# Designing a nanobody against RuvC, one replacement at a time

The target is the bacterial crossover junction endodeoxyribonuclease RuvC.

Target sequence: MRVLGIDPGTLRTGYGLVEGSRDLVRPLDYGSIATSPRDQLSLRLQKIYDAVRELIAIHRPDWVALETPFLSRNFQSALKLGQSKGVALLAAVHGGIPIAEYTPAQVKSAVTGYGSADKAQIQEMVKRILGLAETPQPADVADALAIALCHIYCHLSREQMGLRP

Starting nanobody, numbered sequentially along the chain: QVQLVESGGGLVQPGGSLRLSCAASGSFANFPGTGWYRQAPGEQRESVASMNLLGYTLYADSVKGRFTISRDNAKNTVALQMNSLKPEDTAVYYCHAERFGGTSMIEYWGQGTQVTVSS

The structures here are computed, not measured, and so is every verdict on binding, which rests on how a structure prediction model scored the interface.

## CDR2 tip: position 54

The first design is L54M. In the starting nanobody, Leu54 sits in CDR2 and packs on the target's Arg22 and Tyr153. The modelled interaction gets stronger, so Met54 is carried forward into the reference. The new side chain keeps both contacts and adds the target's Asp23. A plausible reason is that methionine is longer and more flexible than leucine while staying nonpolar, so it can cover a little more of this surface.

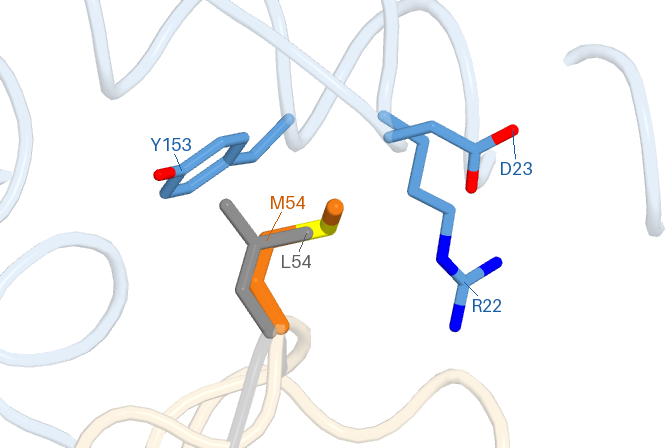
Close-up of L54M, with the old side chain gray, the new one orange and the target's Arg22, Asp23 and Tyr153 blue. The close-ups each come from a single predicted structure, whose polar contacts are dashed; the text follows the consensus of the predictions, so the two can differ.

## CDR1: positions 32 and 33

The next design is P32L. Pro32, in CDR1, makes only light contact with the target's Ser109, Ala110 and Gly113. Predicted binding is weaker, and the reference keeps its proline. Leu32 does pack on the target's Cys154, and the binder's Phe100 picks up Arg158. In exchange, CDR3 loses the backbone hydrogen bond from Gly102 to Gln106 and the packing of Met105 on Ala105. The likely reading is that the new nonpolar contact doesn't pay for what is lost in CDR3.

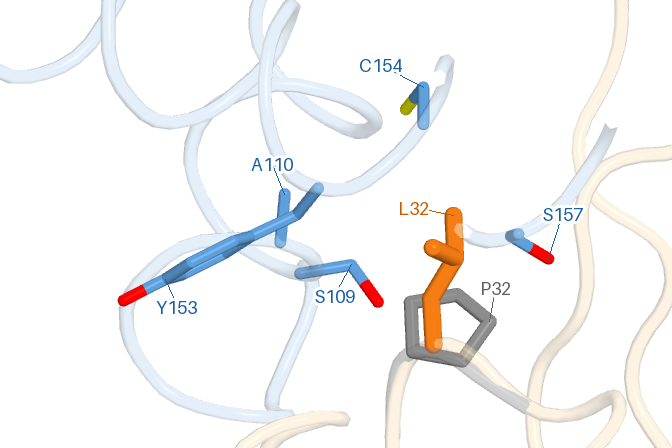
Close-up of P32L with the target's Ser109, Ala110, Tyr153, Cys154 and Ser157.

One residue along, the replacement is G33L. Gly33 has no side chain and just grazes the target's Ser109 and Gly113. This one is predicted to be badly damaging, and the reference stands. The model no longer settles on a placement for the binder, so there are no new contacts to read. Size is the obvious suspect: leucine is far bulkier than glycine, and there may be no room for it here.

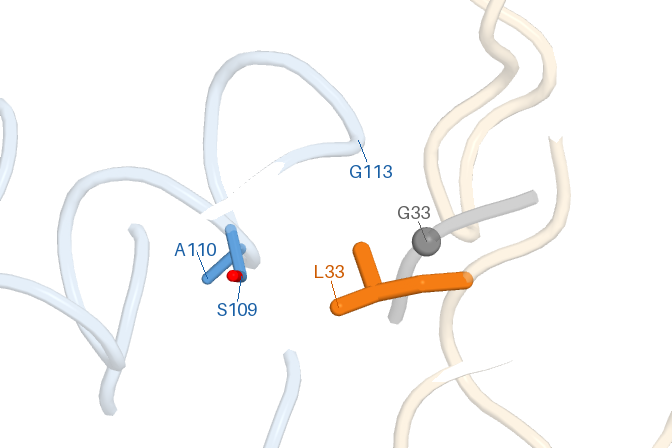
Close-up of G33L with the target's Ser109, Ala110 and Gly113.

## CDR3: position 100 and its neighbours

F100L moves to CDR3, where Phe100 packs on the target's Tyr102, Gln106 and Cys154. By the model, the variant is much less likely to bind, so Phe100 stays. Leu100 still packs on Gln106 and Cys154 but loses Tyr102. Leucine is smaller than phenylalanine and has no aromatic ring, so it probably fills this spot less well.

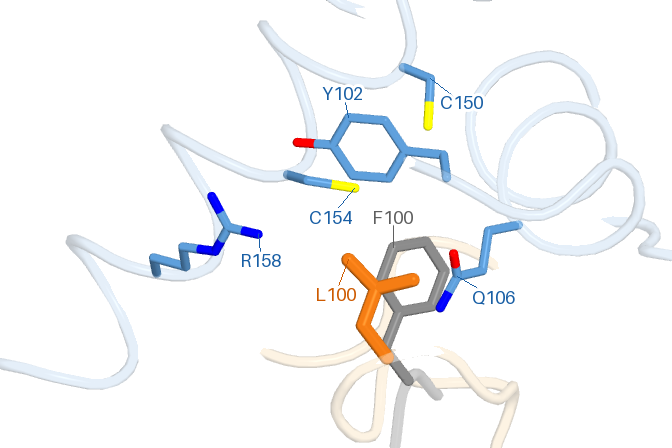
Close-up of F100L with the target's Tyr102, Gln106, Cys150, Cys154 and Arg158.

The following design joins three replacements, F100V/S104R/M105F. Phe100 has the contacts just described, Ser104 lightly touches the target's Gln106, and Met105 packs on Ala105 and Gln106. It ranks far lower than the reference, and none of the three is kept. Val100 only brushes Gln106 and Cys154, Arg104 does no more than the serine did, and Phe105 packs on Ala105 and Ser109. The shrunken side chain at position 100 is a reasonable suspect, though the design doesn't separate the three effects.

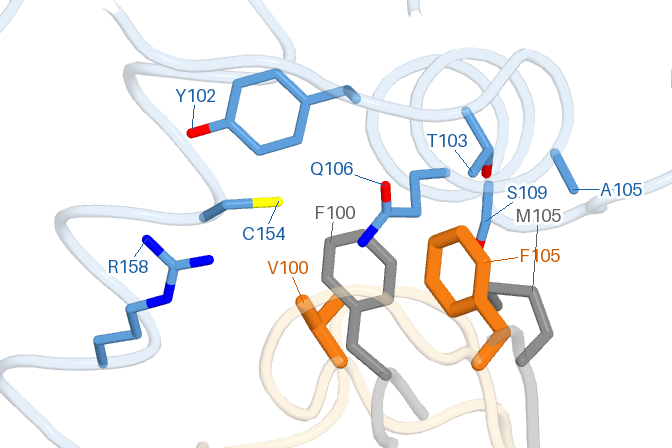
Close-up of F100V and M105F with the target's Tyr102, Thr103, Ala105, Gln106, Ser109, Cys154 and Arg158.

Another triple follows, F100V/G101R/T103D. Gly101 has no steady contact with the target, while the binder's Thr103 lightly touches the target's own Thr103 and Gln106. The modelled interaction gets weaker, and the reference is unchanged. Val100 is again reduced to a light touch on Gln106 and Cys154, Arg101 finds no steady partner, Asp103 grazes Gln106, and Met105 loses Ala105. The lost bulk at position 100 may again contribute, but the two new charged residues can't be ruled out.

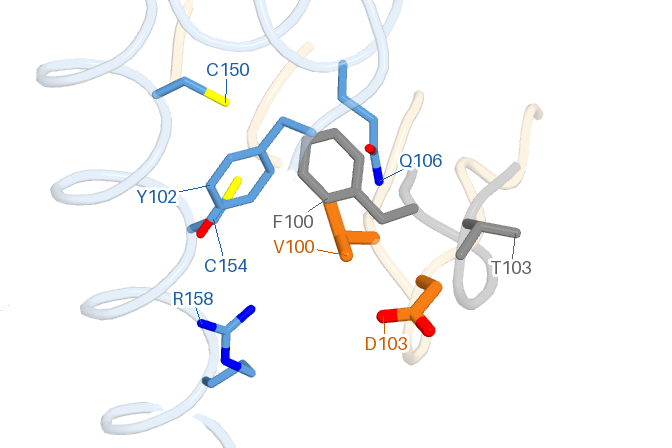
Close-up of F100V and T103D with the target's Tyr102, Gln106, Cys150, Cys154 and Arg158.

## CDR1 and CDR3 together: positions 32, 104 and 105

The next design is P32I/S104R/M105F. In the reference, Pro32 and Ser104 each make only light contact, and Met105 packs on the target's Ala105 and Gln106. Predicted binding is much stronger, and all three replacements enter the reference. Ile32 packs on Ala110, Tyr153 and Cys154, while Phe105 packs on Gln106, Ser109 and Cys154. Arg104 still only grazes Gln106. Some contacts go: Met54 loses Arg22, Glu98 loses its bond to the backbone of Gly115, and Phe100 trades Tyr102 for Arg158. The gain plausibly comes from the added nonpolar and aromatic packing, but how it divides among the three is not shown.

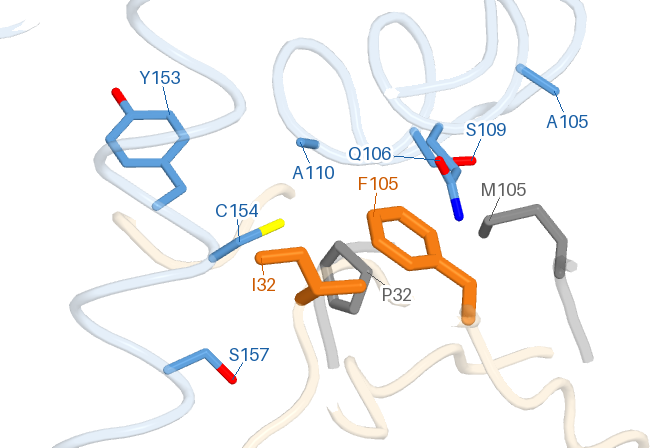
Close-up of P32I and M105F with the target's Ala105, Gln106, Ser109, Ala110, Tyr153, Cys154 and Ser157.

## CDR1: position 33 again

G33A revisits the glycine that grazes Ser109 and Gly113. This replacement is predicted to be advantageous, and Ala33 joins the reference. It now packs on both of those target residues, although Asn30 loses its packing on Met161. The probable reason is size: one methyl group seems to fill a small space beside Ser109 and Gly113.

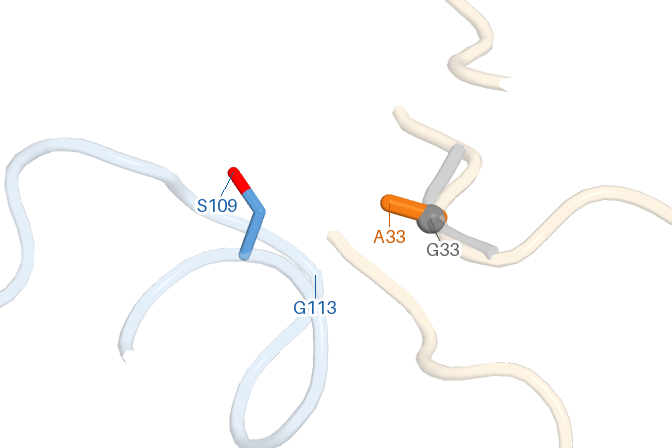
Close-up of G33A with the target's Ser109 and Gly113.

## CDR1 and CDR3: positions 28, 102 and 105

Three replacements arrive together in F28W/G102R/F105Y. Phe28 has no steady contact with the target, Gly102 lightly touches Arg158, and Phe105 packs on Gln106, Ser109 and Cys154. The design ranks lower, and the reference stays as it is. Tyr105 keeps all of the phenylalanine's packing and adds a hydrogen bond to the backbone of Gln106, and Asn30 gains a backbone bond to Ser157. Trp28 and Arg102 have no steady contact. An arginine placed near the target's Arg158 could suffer from like charges, but the blame can't be assigned with any confidence.

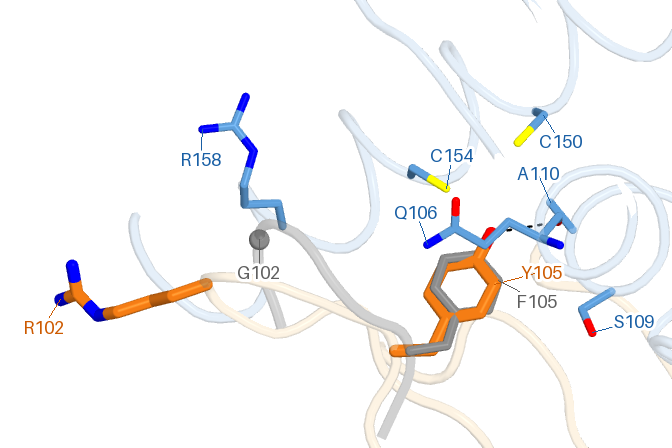
Close-up of G102R and F105Y with the target's Gln106, Ser109, Ala110, Cys150, Cys154 and Arg158.

## CDR2: positions 52, 53, 56 and 58

The next design, L53R/Y56D/L58F, changes three CDR2 residues. Leu53 packs on the target's Tyr153 and Ser157, Tyr56 on Met125, Arg128 and Ile129, and Leu58 on Thr112, Tyr114 and Gln121. It is much less likely to bind, by the model, and nothing is carried forward. No dependable placement emerges, so the new side chains can't be assigned contacts. Putting charge at two positions that had nonpolar or aromatic packing is a likely cost, though any of the three could be responsible.

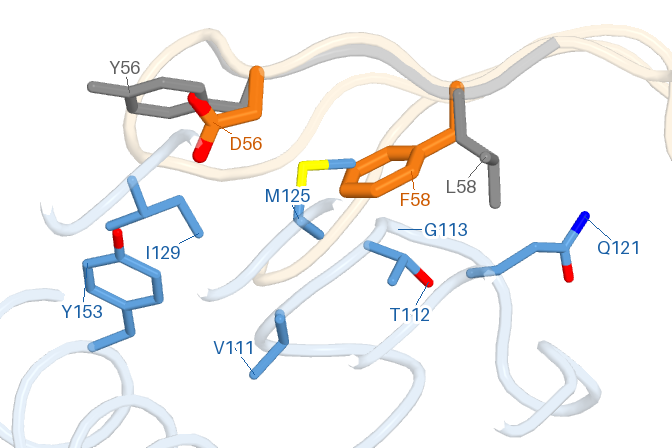
Close-up of Y56D and L58F, the variant laid onto the earlier design's pose, with the target's Val111, Thr112, Gly113, Gln121, Met125, Ile129 and Tyr153.

N52W is a single replacement in the same loop. The side chain of Asn52 forms a hydrogen bond to the backbone of the target's Val111 and also packs on that residue. Predicted binding is far weaker, and Asn52 remains. Here too the model finds no reliable placement. Tryptophan is much larger and can't replace both hydrogen-bonding groups of the asparagine side chain, so either bulk or a lost bond could explain the result.

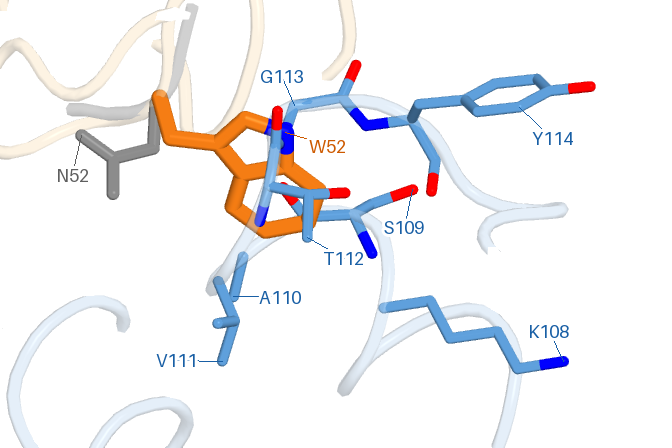
Close-up of N52W, the variant laid onto the earlier design's pose, with the target's Lys108, Ser109, Ala110, Val111, Thr112, Gly113 and Tyr114.

## CDR1 edge: positions 30 and 28, with CDR3 position 105

N30G removes a side chain that hydrogen-bonds to the backbone of the target's Ser157 and packs on Gln160. The replacement is predicted to be tolerated, with binding about level, and the reference keeps Asn30. Gly30 bonds to Ser157 and Gln160 through its own backbone, while Ala33 loses its packing on Ser109. Those backbone bonds may make up for the missing side chain.

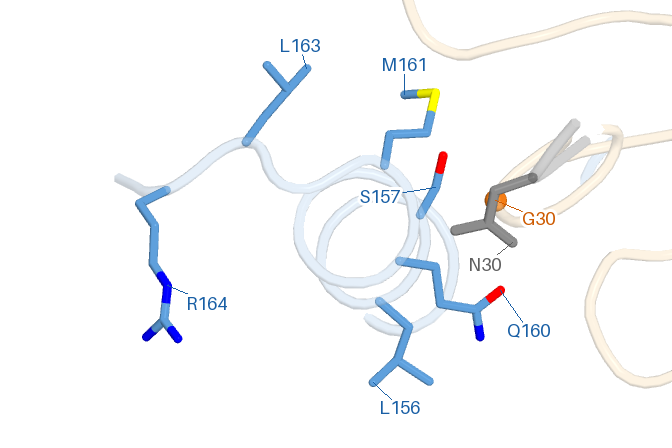
Close-up of N30G with the target's Leu156, Ser157, Gln160, Met161, Leu163 and Arg164.

In CDR3, F105N replaces the phenylalanine that packs on Gln106, Ser109 and Cys154. The modelled interaction is essentially unchanged, so Phe105 stays. Asn105 gives up that packing for a hydrogen bond to Gln106. Nearby, Gly102 gains a backbone bond to Gln106, and Asn30 gains a backbone bond to Ser157 and shifts its packing from Gln160 to Met161. Polar contacts may be standing in for the lost aromatic ones.

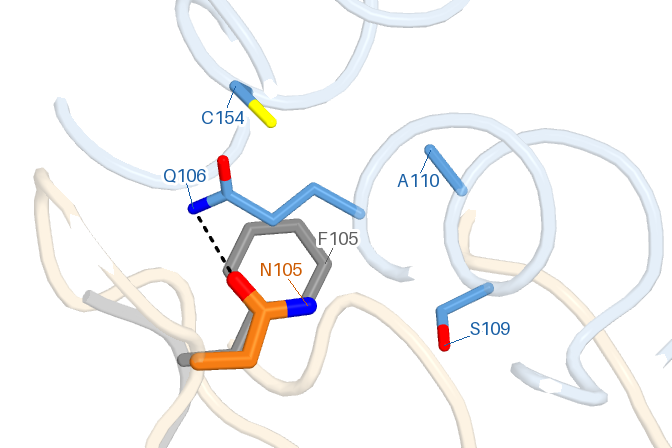
Close-up of F105N with the target's Gln106, Ser109, Ala110 and Cys154.

F28M returns to a CDR1 residue with no steady target contact. It ranks about level with the reference, which is left alone. Met28 doesn't reach the target either, though Asn30 gains a backbone bond to Ser157 and packing on Met161. With no direct contact made or lost at position 28, a neutral result is unsurprising.

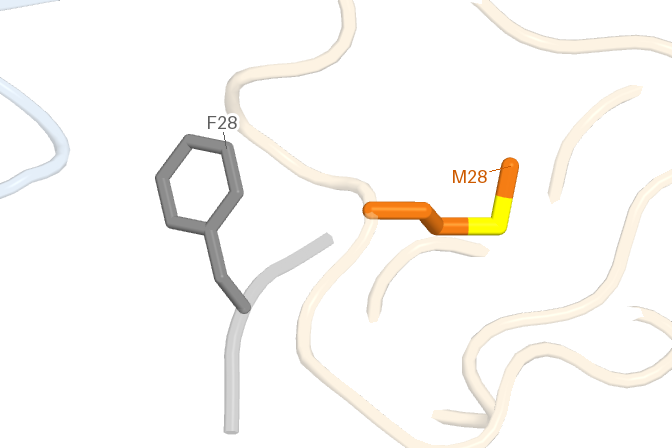
Close-up of F28M, the old binder laid onto the new pose, with no target residue close enough to be drawn.

## CDR2: position 58

L58E tests the leucine that packs on Thr112, Tyr114 and Gln121. It is predicted to be severely damaging, and Leu58 remains. The model has no trustworthy placement for this binder. Glutamate brings a negative charge to a spot that had held a nonpolar side chain, and the cost of burying it is the likely problem.

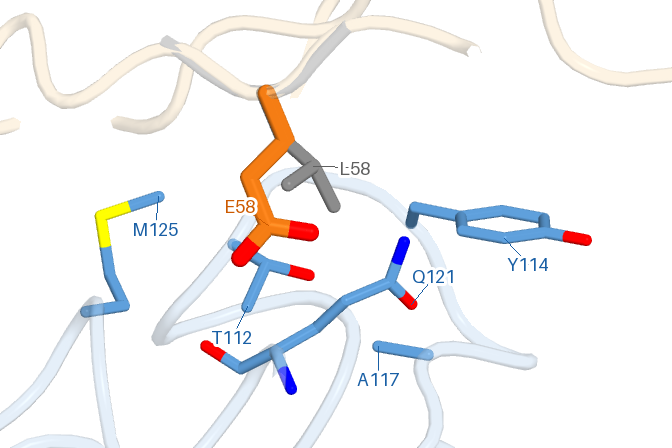
Close-up of L58E, the variant laid onto the earlier design's pose, with the target's Thr112, Tyr114, Ala117, Gln121 and Met125.

L58H puts a polar ring at the same position. The modelled interaction gets weaker, and the leucine is retained. His58 packs on Gln121 and hydrogen-bonds to it, but Thr112 and Tyr114 are lost, and the binder's Tyr37 also loses Tyr114. Asn30 gains packing on Met161. One polar bond apparently doesn't make up for the nonpolar packing.

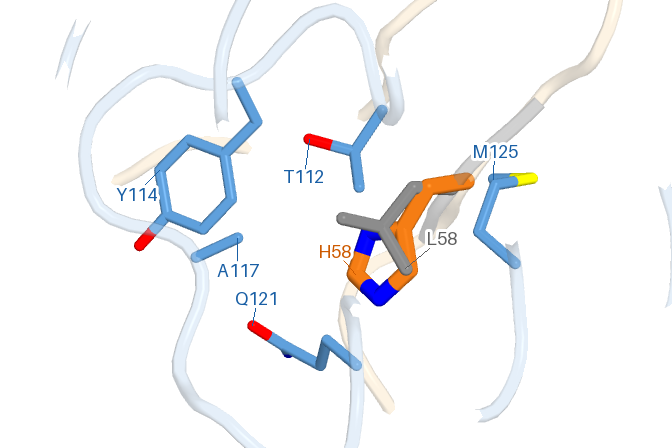
Close-up of L58H with the target's Thr112, Tyr114, Ala117, Gln121 and Met125.

L53Q/T57A/L58I changes Leu53 and Leu58, whose packing is described above, along with Thr57, whose backbone bonds to Arg128. Predicted binding is weaker, and the reference is unchanged. Gln53 only skims Tyr153 and Ser157. Ala57 keeps the backbone bond, and Ile58 packs on Thr112, Tyr114 and Met125 but not Gln121. The polar glutamine, in place of a nonpolar side chain, is one plausible cause, but the three are not separated.

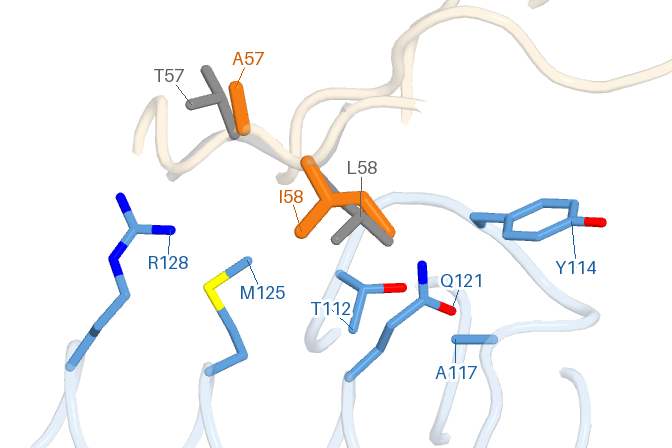
Close-up of T57A and L58I with the target's Thr112, Tyr114, Ala117, Gln121, Met125 and Arg128.

## CDR1 edge: position 30 again

N30S offers a smaller polar side chain where Asn30 bonds to the backbone of Ser157 and packs on Gln160. By the model, binding is no more and no less likely, and Asn30 stays. Ser30 bonds to Ser157 through its own backbone and no longer packs on Gln160. As with glycine, that backbone bond may be enough to hold this edge.

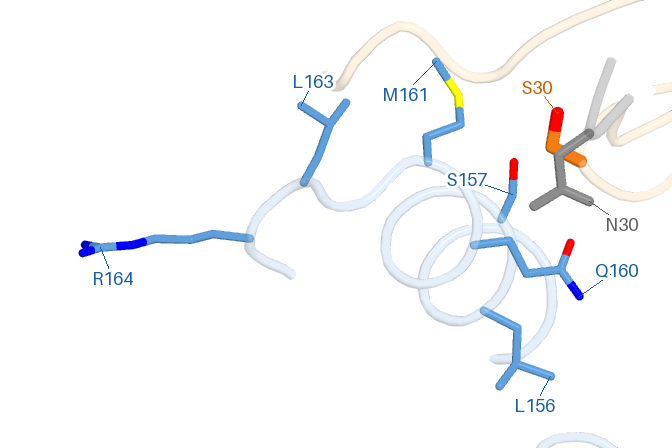
Close-up of N30S with the target's Leu156, Ser157, Gln160, Met161, Leu163 and Arg164.

## The best-ranked design

The highest-ranked design is the reference as it stood after G33A. It differs from the start by P32I/G33A/L54M/S104R/M105F, and its predicted binding is much stronger than that of the starting nanobody.

Best-ranked sequence: QVQLVESGGGLVQPGGSLRLSCAASGSFANFIATGWYRQAPGEQRESVASMNLMGYTLYADSVKGRFTISRDNAKNTVALQMNSLKPEDTAVYYCHAERFGGTRFIEYWGQGTQVTVSS

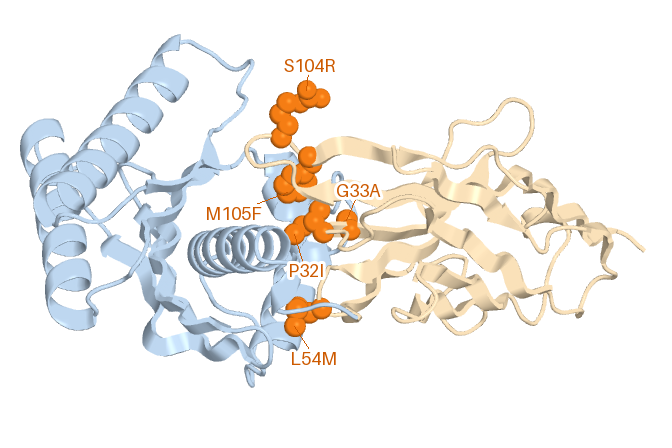
The whole final complex, target pale blue and binder pale orange, with the side chains that differ from the start as orange spheres.

## What this target wants from a binder

The predictions favor a largely nonpolar CDR2 surface. Position 58 calls for leucine: glutamate and histidine each do worse alone, and phenylalanine and isoleucine do worse in company. Leucine at 53 and tyrosine at 56 are best kept, though their replacements were tried only in groups. Position 54 suits a long, flexible, nonpolar side chain such as methionine. Asn52 should stay, since its side chain bonds to the backbone of Val111 and tryptophan there is badly damaging.

In CDR1, position 33 has room for alanine but apparently not for leucine. Position 32 is subtler: leucine alone is unfavorable, while isoleucine appears in a much stronger design alongside two CDR3 replacements, so its own share is unknown. Position 30 accepts asparagine, glycine or serine, and position 28 accepts methionine. Neither looks like a place to gain much.

In CDR3, keep the phenylalanine at position 100. Leucine is much worse there, and both designs with valine rank lower, though with other changes present. Position 105 is more forgiving, since asparagine matches phenylalanine. Arg104 came in with the stronger triple, but its light contact gives no clear reason to credit it. Above all, the predictions advise against putting charge into the nonpolar CDR2 contacts or bulk into tight spots.